Client: The target is a 3-hydroxyacyl-[acyl-carrier-protein] dehydratase from Spirochaetota.

Target sequence: MAAFTDIETLLPHRKPFLFVDTIESYDDNGCVCTRKFTDEDFFFKGHFPEYPVVPGVILIETMAQGGGAALSLQKKFEEGSLFFLATVDKVKFRHQVRPGDTVRMEVTNLRATPHMVKQAGKAYVGETLCAEAEWMCLVGSADSAK

Starting binder: GEYFDDGYTKEDLFYMAESMVEMFLAMGMSIDEIEAAVAEFMGDEDLSNASEKYLYAKMKEILREKQQ

Modelled complex:
């Protein structure tokens, strides 16, 4: 399966708050997605000016975007659906991610329906596990919004 | 105290249920659509722990009250 990079067709998110670069692979059980963080990312200006590091909450958001994008690619949601994080649980930040790092995120579908999605994710740089979490997203219908 | 195994209280879960219902409403979903979405997600009761069952029951209760 070829990697998918046209993420804006899968999610309503846009720069500067669209963080997933590529969906590498997916199946019924989950996906693998990637993001390369660079010193051009806006949050490094404040987090922290003398010690740039990807905020943990950005890693969680990136994994949730990747998981949602992969489900959208599988036609699980209506076009133009909105995504809201409702819960985040079982969070562990094990190693820092810095400018220049490429993060590989392995996302597992714990339970997914058209309007509620529960997923778990692990974020790696190389072979180092940097972060993990579980989350639930609420997904709005594009037709209900109009 | 009065905690579920995962550390949530009934008050926590009620607050969460209110927040989730309000998020769905803000997205433009009707009460009926929200009830259907919650029911579809719950599916088999055996897949949910006690706090999740409480949470979803409270969502349904809140939705019924809004229909009145």
């Amino acid at each position: 399966m070829a990697a998918f990079t046209d993420i804006e067709t899968l999610l309503p998110h846009r720069k500067p708050f669209l963080f997933v670069d590529t969906i590498e692979s997916y199946d019924d059980n989950g996906c693998v997605c990637t993001r390369k963080f660079t010193d051009e990312d806006f949050f490094f200006k404040g987090h922290f000016p003398e010690y740039p590091v990807v905020p943990g909450v950005i890693l969680i958001e990136t994994m949730a975007q990747g998981g949602g994008a992969a489900l959208s690619l599988q036609k699980k949601f209506e076009e133009g659906s909105l995504f809201f994080l409702a819960t985040v649980d079982k969070v562990k930040f094990r190693h820092q991610v810095r400018p220049g790092d490429t993060v590989r995120m392995e996302v597992t579908n714990l339970r997914a329906t058209p309007h509620m999605v529960k997923q778990a994710g692990k974020a790696y740089v190389g072979e180092t596990l940097c972060a993990e979490a579980e989350w639930m997203c609420l997904v709005g219908s594009a037709d209900s919004a109009k | 105290g009065e905690y579920f195994d995962d550390g949530y209280t009934k008050e926590d879960l009620f607050y969460m249920a209110e927040s989730m219902v309000e998020m769905f409403l803000a997205m433009g979903m009707s009460i009926d659509e929200i009830e259907a979405a919650v029911a579809e997600f719950m599916g088999d009761e055996d897949l949910s722990n006690a706090s999740e069952k409480y949470l979803y029951a409270k969502m349904k209760e809140i939705l019924r009250e809004k229909q009145q």

Consultant: All structures and binding effects discussed here come from a prediction model, not from laboratory tests.

Client: What does Met23→Leu/Phe24→Tyr/Val38→Pro do to the starting binder?

Consultant: Predicted affinity decreases sharply, and the model finds no reliable placement. In the parent, the design being mutated, Met23 and Phe24 on helix 1 share target Leu138, with Phe24 also meeting target His115 and Met116. Tyrosine adds a hydroxyl to this largely nonpolar patch, and proline may kink helix 2. Either could be responsible.

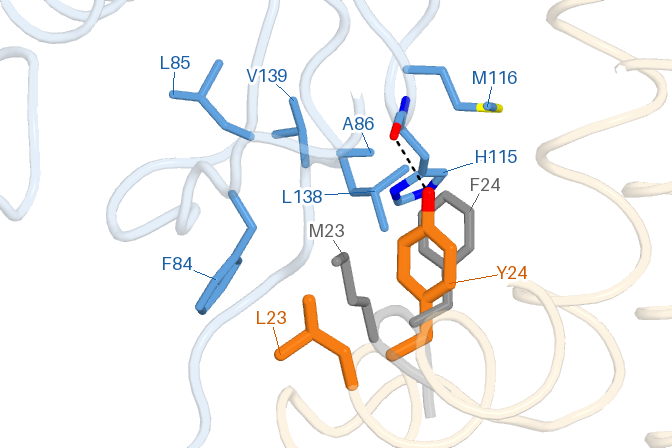
Phe24→Tyr and Met23→Leu near target Ala86, His115, Met116 and Leu138, with old side chains gray, new ones orange and target residues blue. In every panel, a dashed line is a polar contact in that particular model; the text goes by what most predictions agree on, which may be fewer bonds.

Client: And Met16→Gln/Leu47→Val/Tyr56→Phe?

Consultant: Computed binding goes up, so this becomes the parent. Gln16 rests against target Thr87, which methionine only grazed. Phe56, on helix 3, keeps the contact with target Met116, while Val47 loses a backbone hydrogen bond to target Arg111. A polar group beside threonine and a nonpolar ring beside methionine both make sense, but their effects aren't separated.

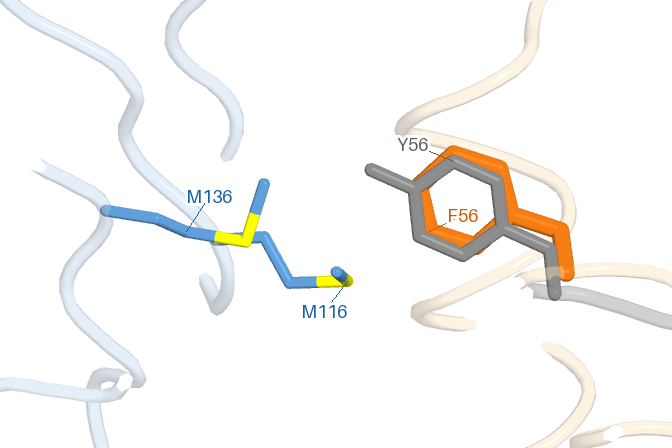
Tyr56→Phe with target Met116 and Met136.

Client: How does Met27→Gln/Glu45→Asn/Glu52→Ala fare?

Consultant: It is far less likely to bind, by the model, and has no dependable pose. The parent's Met27 covers target Phe84 and Leu138, and its Glu52 forms salt bridges with target Arg111 and Lys118. An amide probably suits that greasy surface poorly, and alanine cannot pair with a charge.

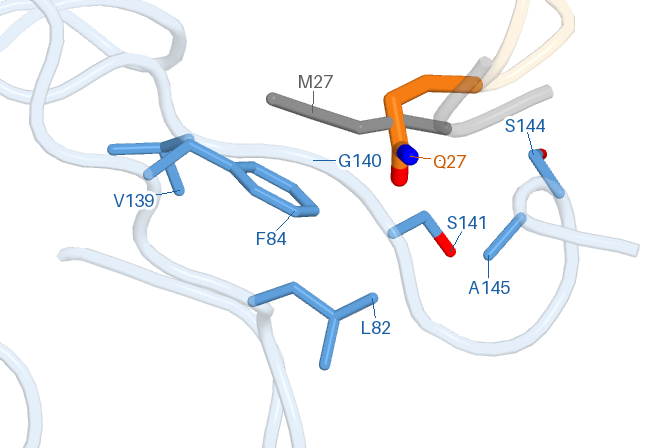
Met27→Gln near target Phe84, Val139 and Gly140.

Client: What about Val38→Pro/Glu45→Arg?

Consultant: Computed binding drops steeply, leaving the placement uncertain. Val38 only brushes target Met116, as Glu45 does target Arg111, so lost contacts explain little. Proline may disrupt helix 2, and the new arginine could repel the target's.

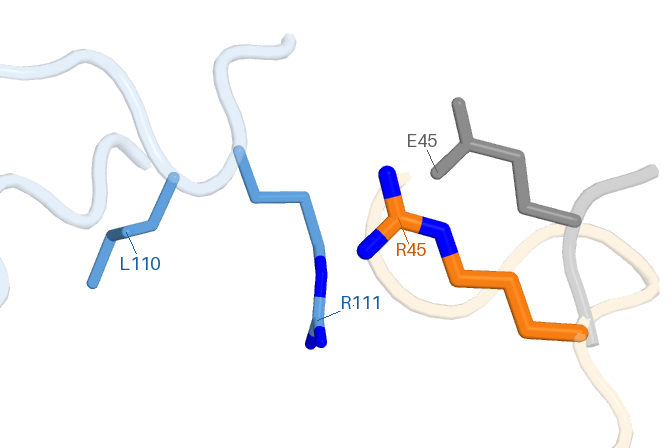
Glu45→Arg with target Leu110 and Arg111.

Client: Phe24→Trp/Phe41→Thr/Glu52→Asp?

Consultant: That mutant is much inferior by the score, with no trustworthy complex. The parent's Phe41, on helix 2, spans target Arg111, Thr113, Met116 and Met136, a surface threonine seems too small to cover. Tryptophan could also crowd position 24, and aspartate shortens the salt bridge's reach.

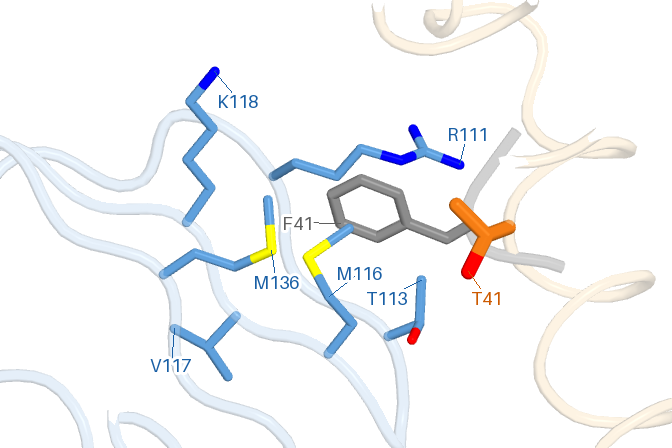
Phe41→Thr among target Arg111, Thr113, Met116 and Met136.

Client: What happens with Ala37→Gly/Phe41→Tyr/Phe56→Tyr?

Consultant: Predicted affinity decreases. Both tyrosines keep their rings' partners, and Tyr41 adds a backbone hydrogen bond to target Arg111, but Gly37 gives up alanine's contact with target His115. Glycine may loosen the helix, or the hydroxyls may be costly to bury beside the target's methionines.

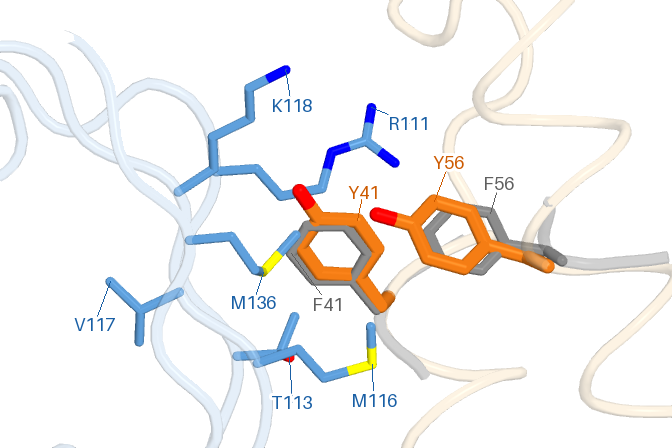
Phe41→Tyr and Phe56→Tyr near target Arg111, Met116 and Met136.

Client: And Phe24→Ile/Ala37→Leu?

Consultant: The pair is expected to reduce affinity greatly, and no convincing pose emerges. Both parent residues lie against target His115. Isoleucine lacks the flat ring and leucine needs more room than alanine, so shape may matter here as well as hydrophobicity.

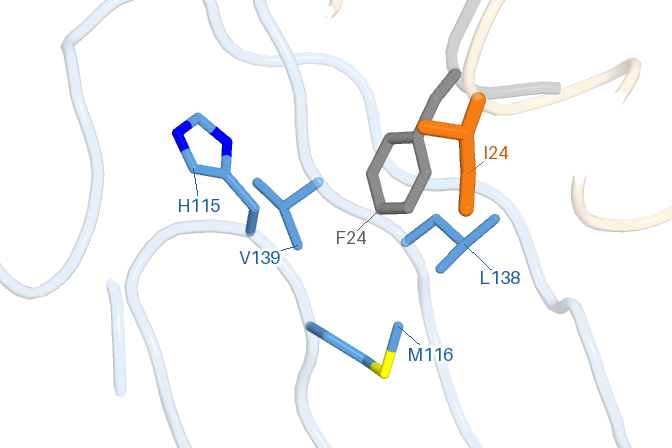
Phe24→Ile with target His115, Met116 and Leu138.

Client: What comes of Glu40→Lys/Phe41→Pro/Phe56→Leu?

Consultant: Computed binding falls a long way, without a credible docking position. Two rings that met target Met116 are gone, and proline probably distorts helix 2. Position 40, beside target Thr113 and Pro114 in the parent, also turns positive on a face that already presents an arginine.

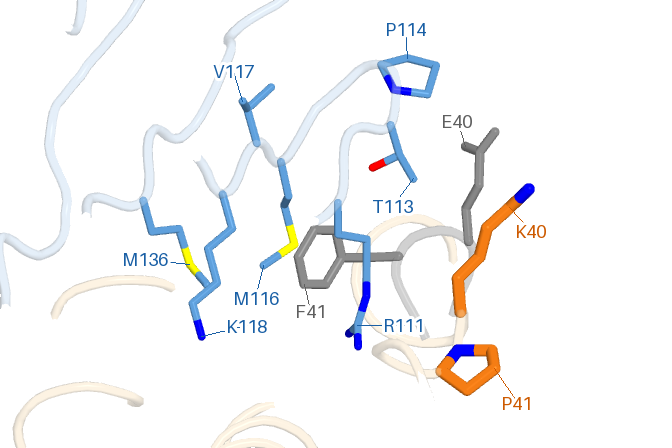
Phe41→Pro and Glu40→Lys, overlaid on the parent's pose, near target Arg111, Thr113, Pro114 and Met116.

Client: How about Glu40→Tyr/Glu45→Trp/Asp46→Tyr?

Consultant: By the model, it is much less likely to bind. Tyr40 retains target Thr113 and Pro114, Trp45 leans on target Arg111, and Tyr46 skims target Leu110. Those contacts don't explain the drop; removing acidic residues near the target's Arg111 and Lys118 might.

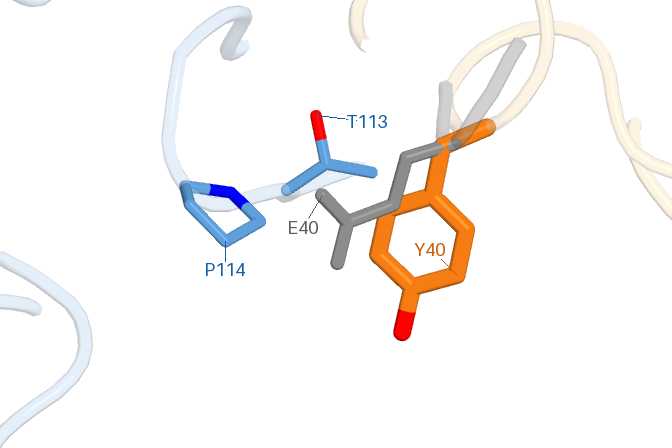
Glu40→Tyr with target Thr113 and Pro114.

Client: Met20→Tyr/Phe24→Leu?

Consultant: This one is inferior by the score. Tyr20 keeps target Met136 and Leu138, adds Ala86 and Met116, and hydrogen-bonds to Thr87. Binder Ser48 also gains a hydrogen bond to target Arg111. However, Leu24 holds only Leu138, abandoning His115 and Met116, and that loss may outweigh the gains.

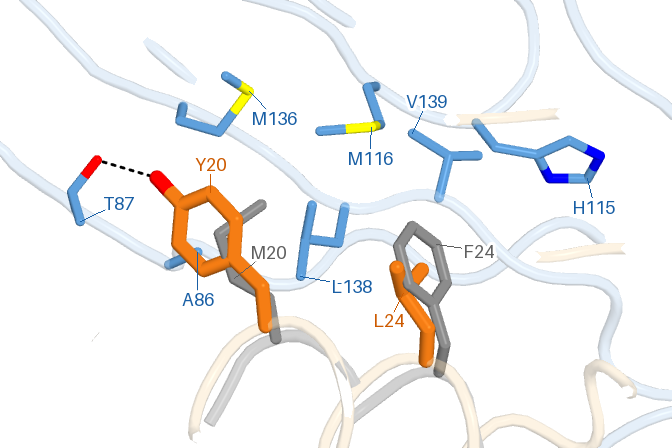
Met20→Tyr and Phe24→Leu near target Thr87, His115, Met116 and Leu138.

Client: What does Phe24→His/Phe41→Ile give?

Consultant: A large decrease in predicted affinity, with the binder's position unresolved. The parent's Phe24 and Phe41 both press on target Met116. Histidine is smaller and more polar, and isoleucine is branched rather than flat, so both probably cover it less well.

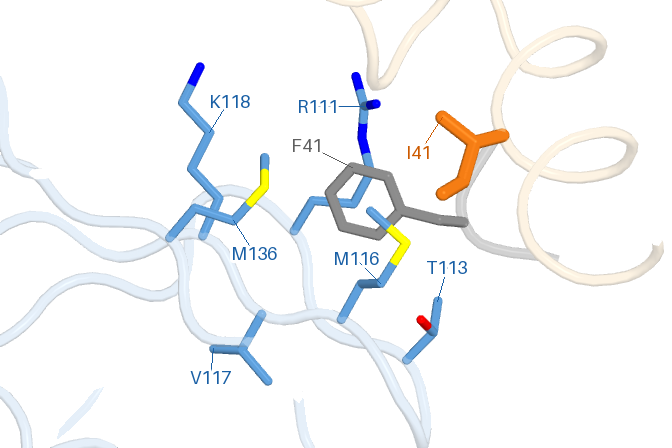
Phe41→Ile, overlaid on the parent's pose, near target Arg111, Met116 and Met136.

Client: And Ala26→Gly/Ser48→Phe/Asn49→Ser?

Consultant: These are expected to enhance affinity, and the mutant becomes the parent. In the binder's loop, Phe48 lies on target Arg111, where serine had no lasting contact; an aromatic face beside arginine is plausibly favorable. Gly26 just reaches target Ala145, and Ser49 has no regular partner. Binder Glu40 trades target Pro114 for a backbone hydrogen bond to Arg111, and Phe56 picks up target Met136, so the benefit may be shared.

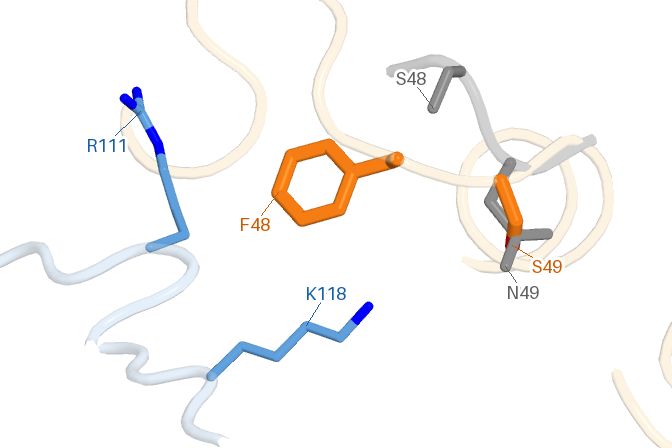
Ser48→Phe and Asn49→Ser near target Arg111 and Lys118, with the old binder overlaid on the new pose.

Client: What is the effect of Val38→Ile/Phe41→Trp/Gly43→Arg?

Consultant: Computed binding goes down. Ile38 and Arg43 remain marginal contacts, while Trp41 keeps phenylalanine's partners and adds target Lys118. Binder Met23 gains target Ala86, but Glu40 returns to Pro114, losing its hydrogen bond, and Phe56 leaves Met136. The bigger ring may shift its neighbors, or Arg43 may repel target Arg111.

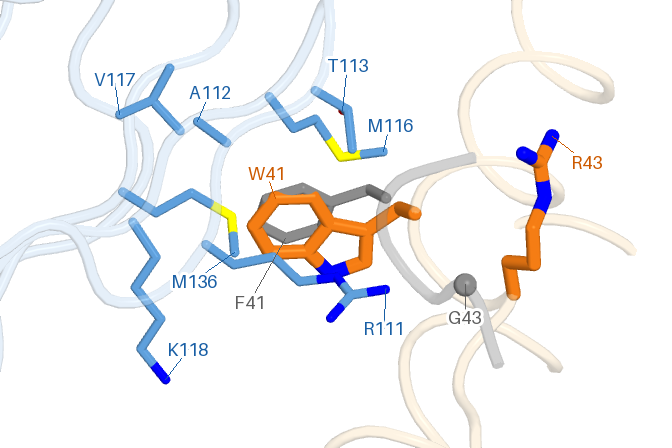
Phe41→Trp and Gly43→Arg near target Arg111, Met116 and Lys118.

Client: Met27→Ile/Phe41→His/Val47→Tyr?

Consultant: It is far inferior by the score. His41 makes new hydrogen bonds to target Thr113 and the Met116 backbone, but loses Val117 and Met136. Ile27 keeps target Phe84 while losing Leu138 and a backbone hydrogen bond to Ala145. Binder Met23 slips off Phe84, and Tyr47 finds no stable partner. The new polar bonds apparently cannot replace the lost nonpolar packing.

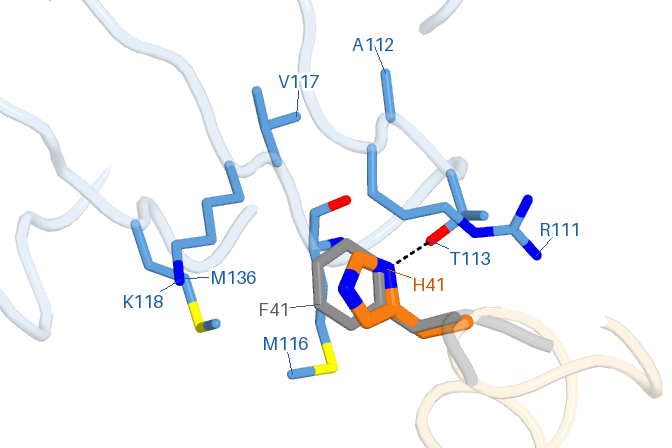
Phe41→His with target Thr113, Met116, Val117 and Met136.

Client: How does Leu13→Val/Gly43→Ala turn out?

Consultant: Predicted affinity increases, making this the parent. Position 13 stays clear of the target and position 43 still only grazes target Arg111, so the effect looks indirect, perhaps through alanine steadying helix 2. Elsewhere, binder Met27 gains target Gly140, Asp44 settles against target Arg111, and Val47 forms a backbone hydrogen bond to target Lys118.

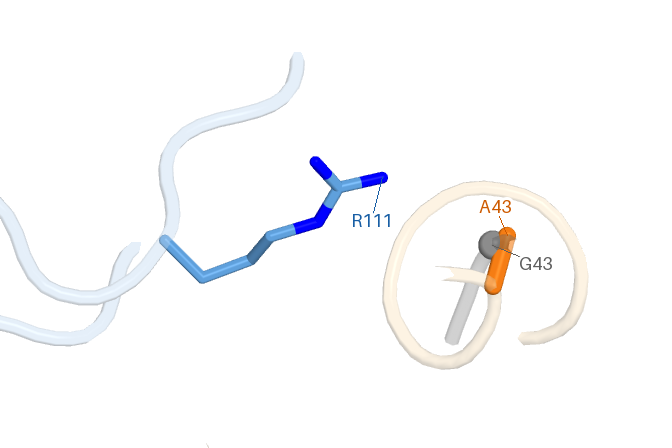
Gly43→Ala with target Arg111.

Client: And Met27→Ala/Asp44→Thr/Glu52→Asn?

Consultant: Computed binding goes down heavily. Ala27 keeps target Gly140 but no longer reaches Phe84 or Leu138. Thr44 mostly withdraws from target Arg111, and Asn52 offers target Lys118 a hydrogen bond in place of a salt bridge. Binder Phe41 and Val47 lose that lysine too. Reduced nonpolar coverage and weaker charge pairing could both contribute.

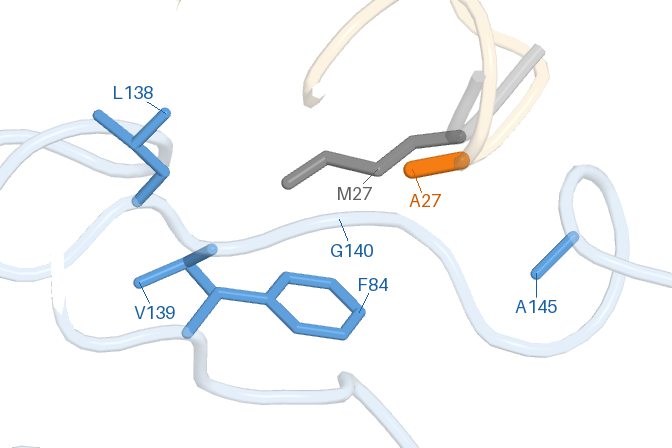
Met27→Ala near target Phe84, Leu138 and Gly140.

Client: Which design is best overall?

Consultant: The one carrying Leu13→Val/Met16→Gln/Ala26→Gly/Gly43→Ala/Leu47→Val/Ser48→Phe/Asn49→Ser/Tyr56→Phe. It is far superior to the start by the score, and its predicted interface is confident.

Its sequence: GEYFDDGYTKEDVFYQAESMVEMFLGMGMSIDEIEAAVAEFMADEDVFSASEKYLFAKMKEILREKQQ

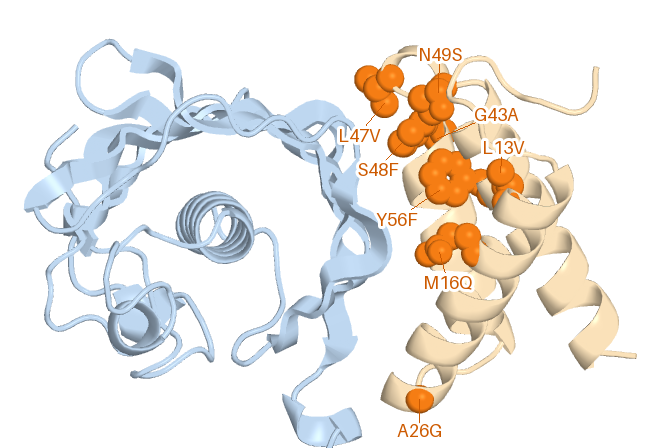
The final complex, with the target pale blue, the binder pale orange and side chains that differ from the start as orange spheres.

Client: What does this target want from a binder?

Consultant: The predictions favor a nonpolar core against the target's strands. Binder Met20, Met23 and Met27 supply flexible coverage of target Leu138 and neighboring Phe84 and Ala86. Phenylalanines at binder positions 24, 41 and 56 surround target Met116, and little Ala37 fits beside target His115. Every mutant that replaces Phe24, Met27 or Phe41 has lower computed binding, although each carries other mutations too.

Around that core, the model favors acidic and aromatic partners for the target's positive residues: Asp44 beside Arg111, Glu52 paired with Lys118, and Phe48 against both. Binder Gln16 and Tyr8 add hydrogen bonds to the target's Ala86 backbone and Asp89, respectively.

The predictions argue against proline in helix 2, smaller or more polar residues in the core, and lost acids or added positive charge near target Arg111 and Lys118. They also give no sign that extra bulk or hydrogen bonds make up for disturbing the phenylalanines' fit.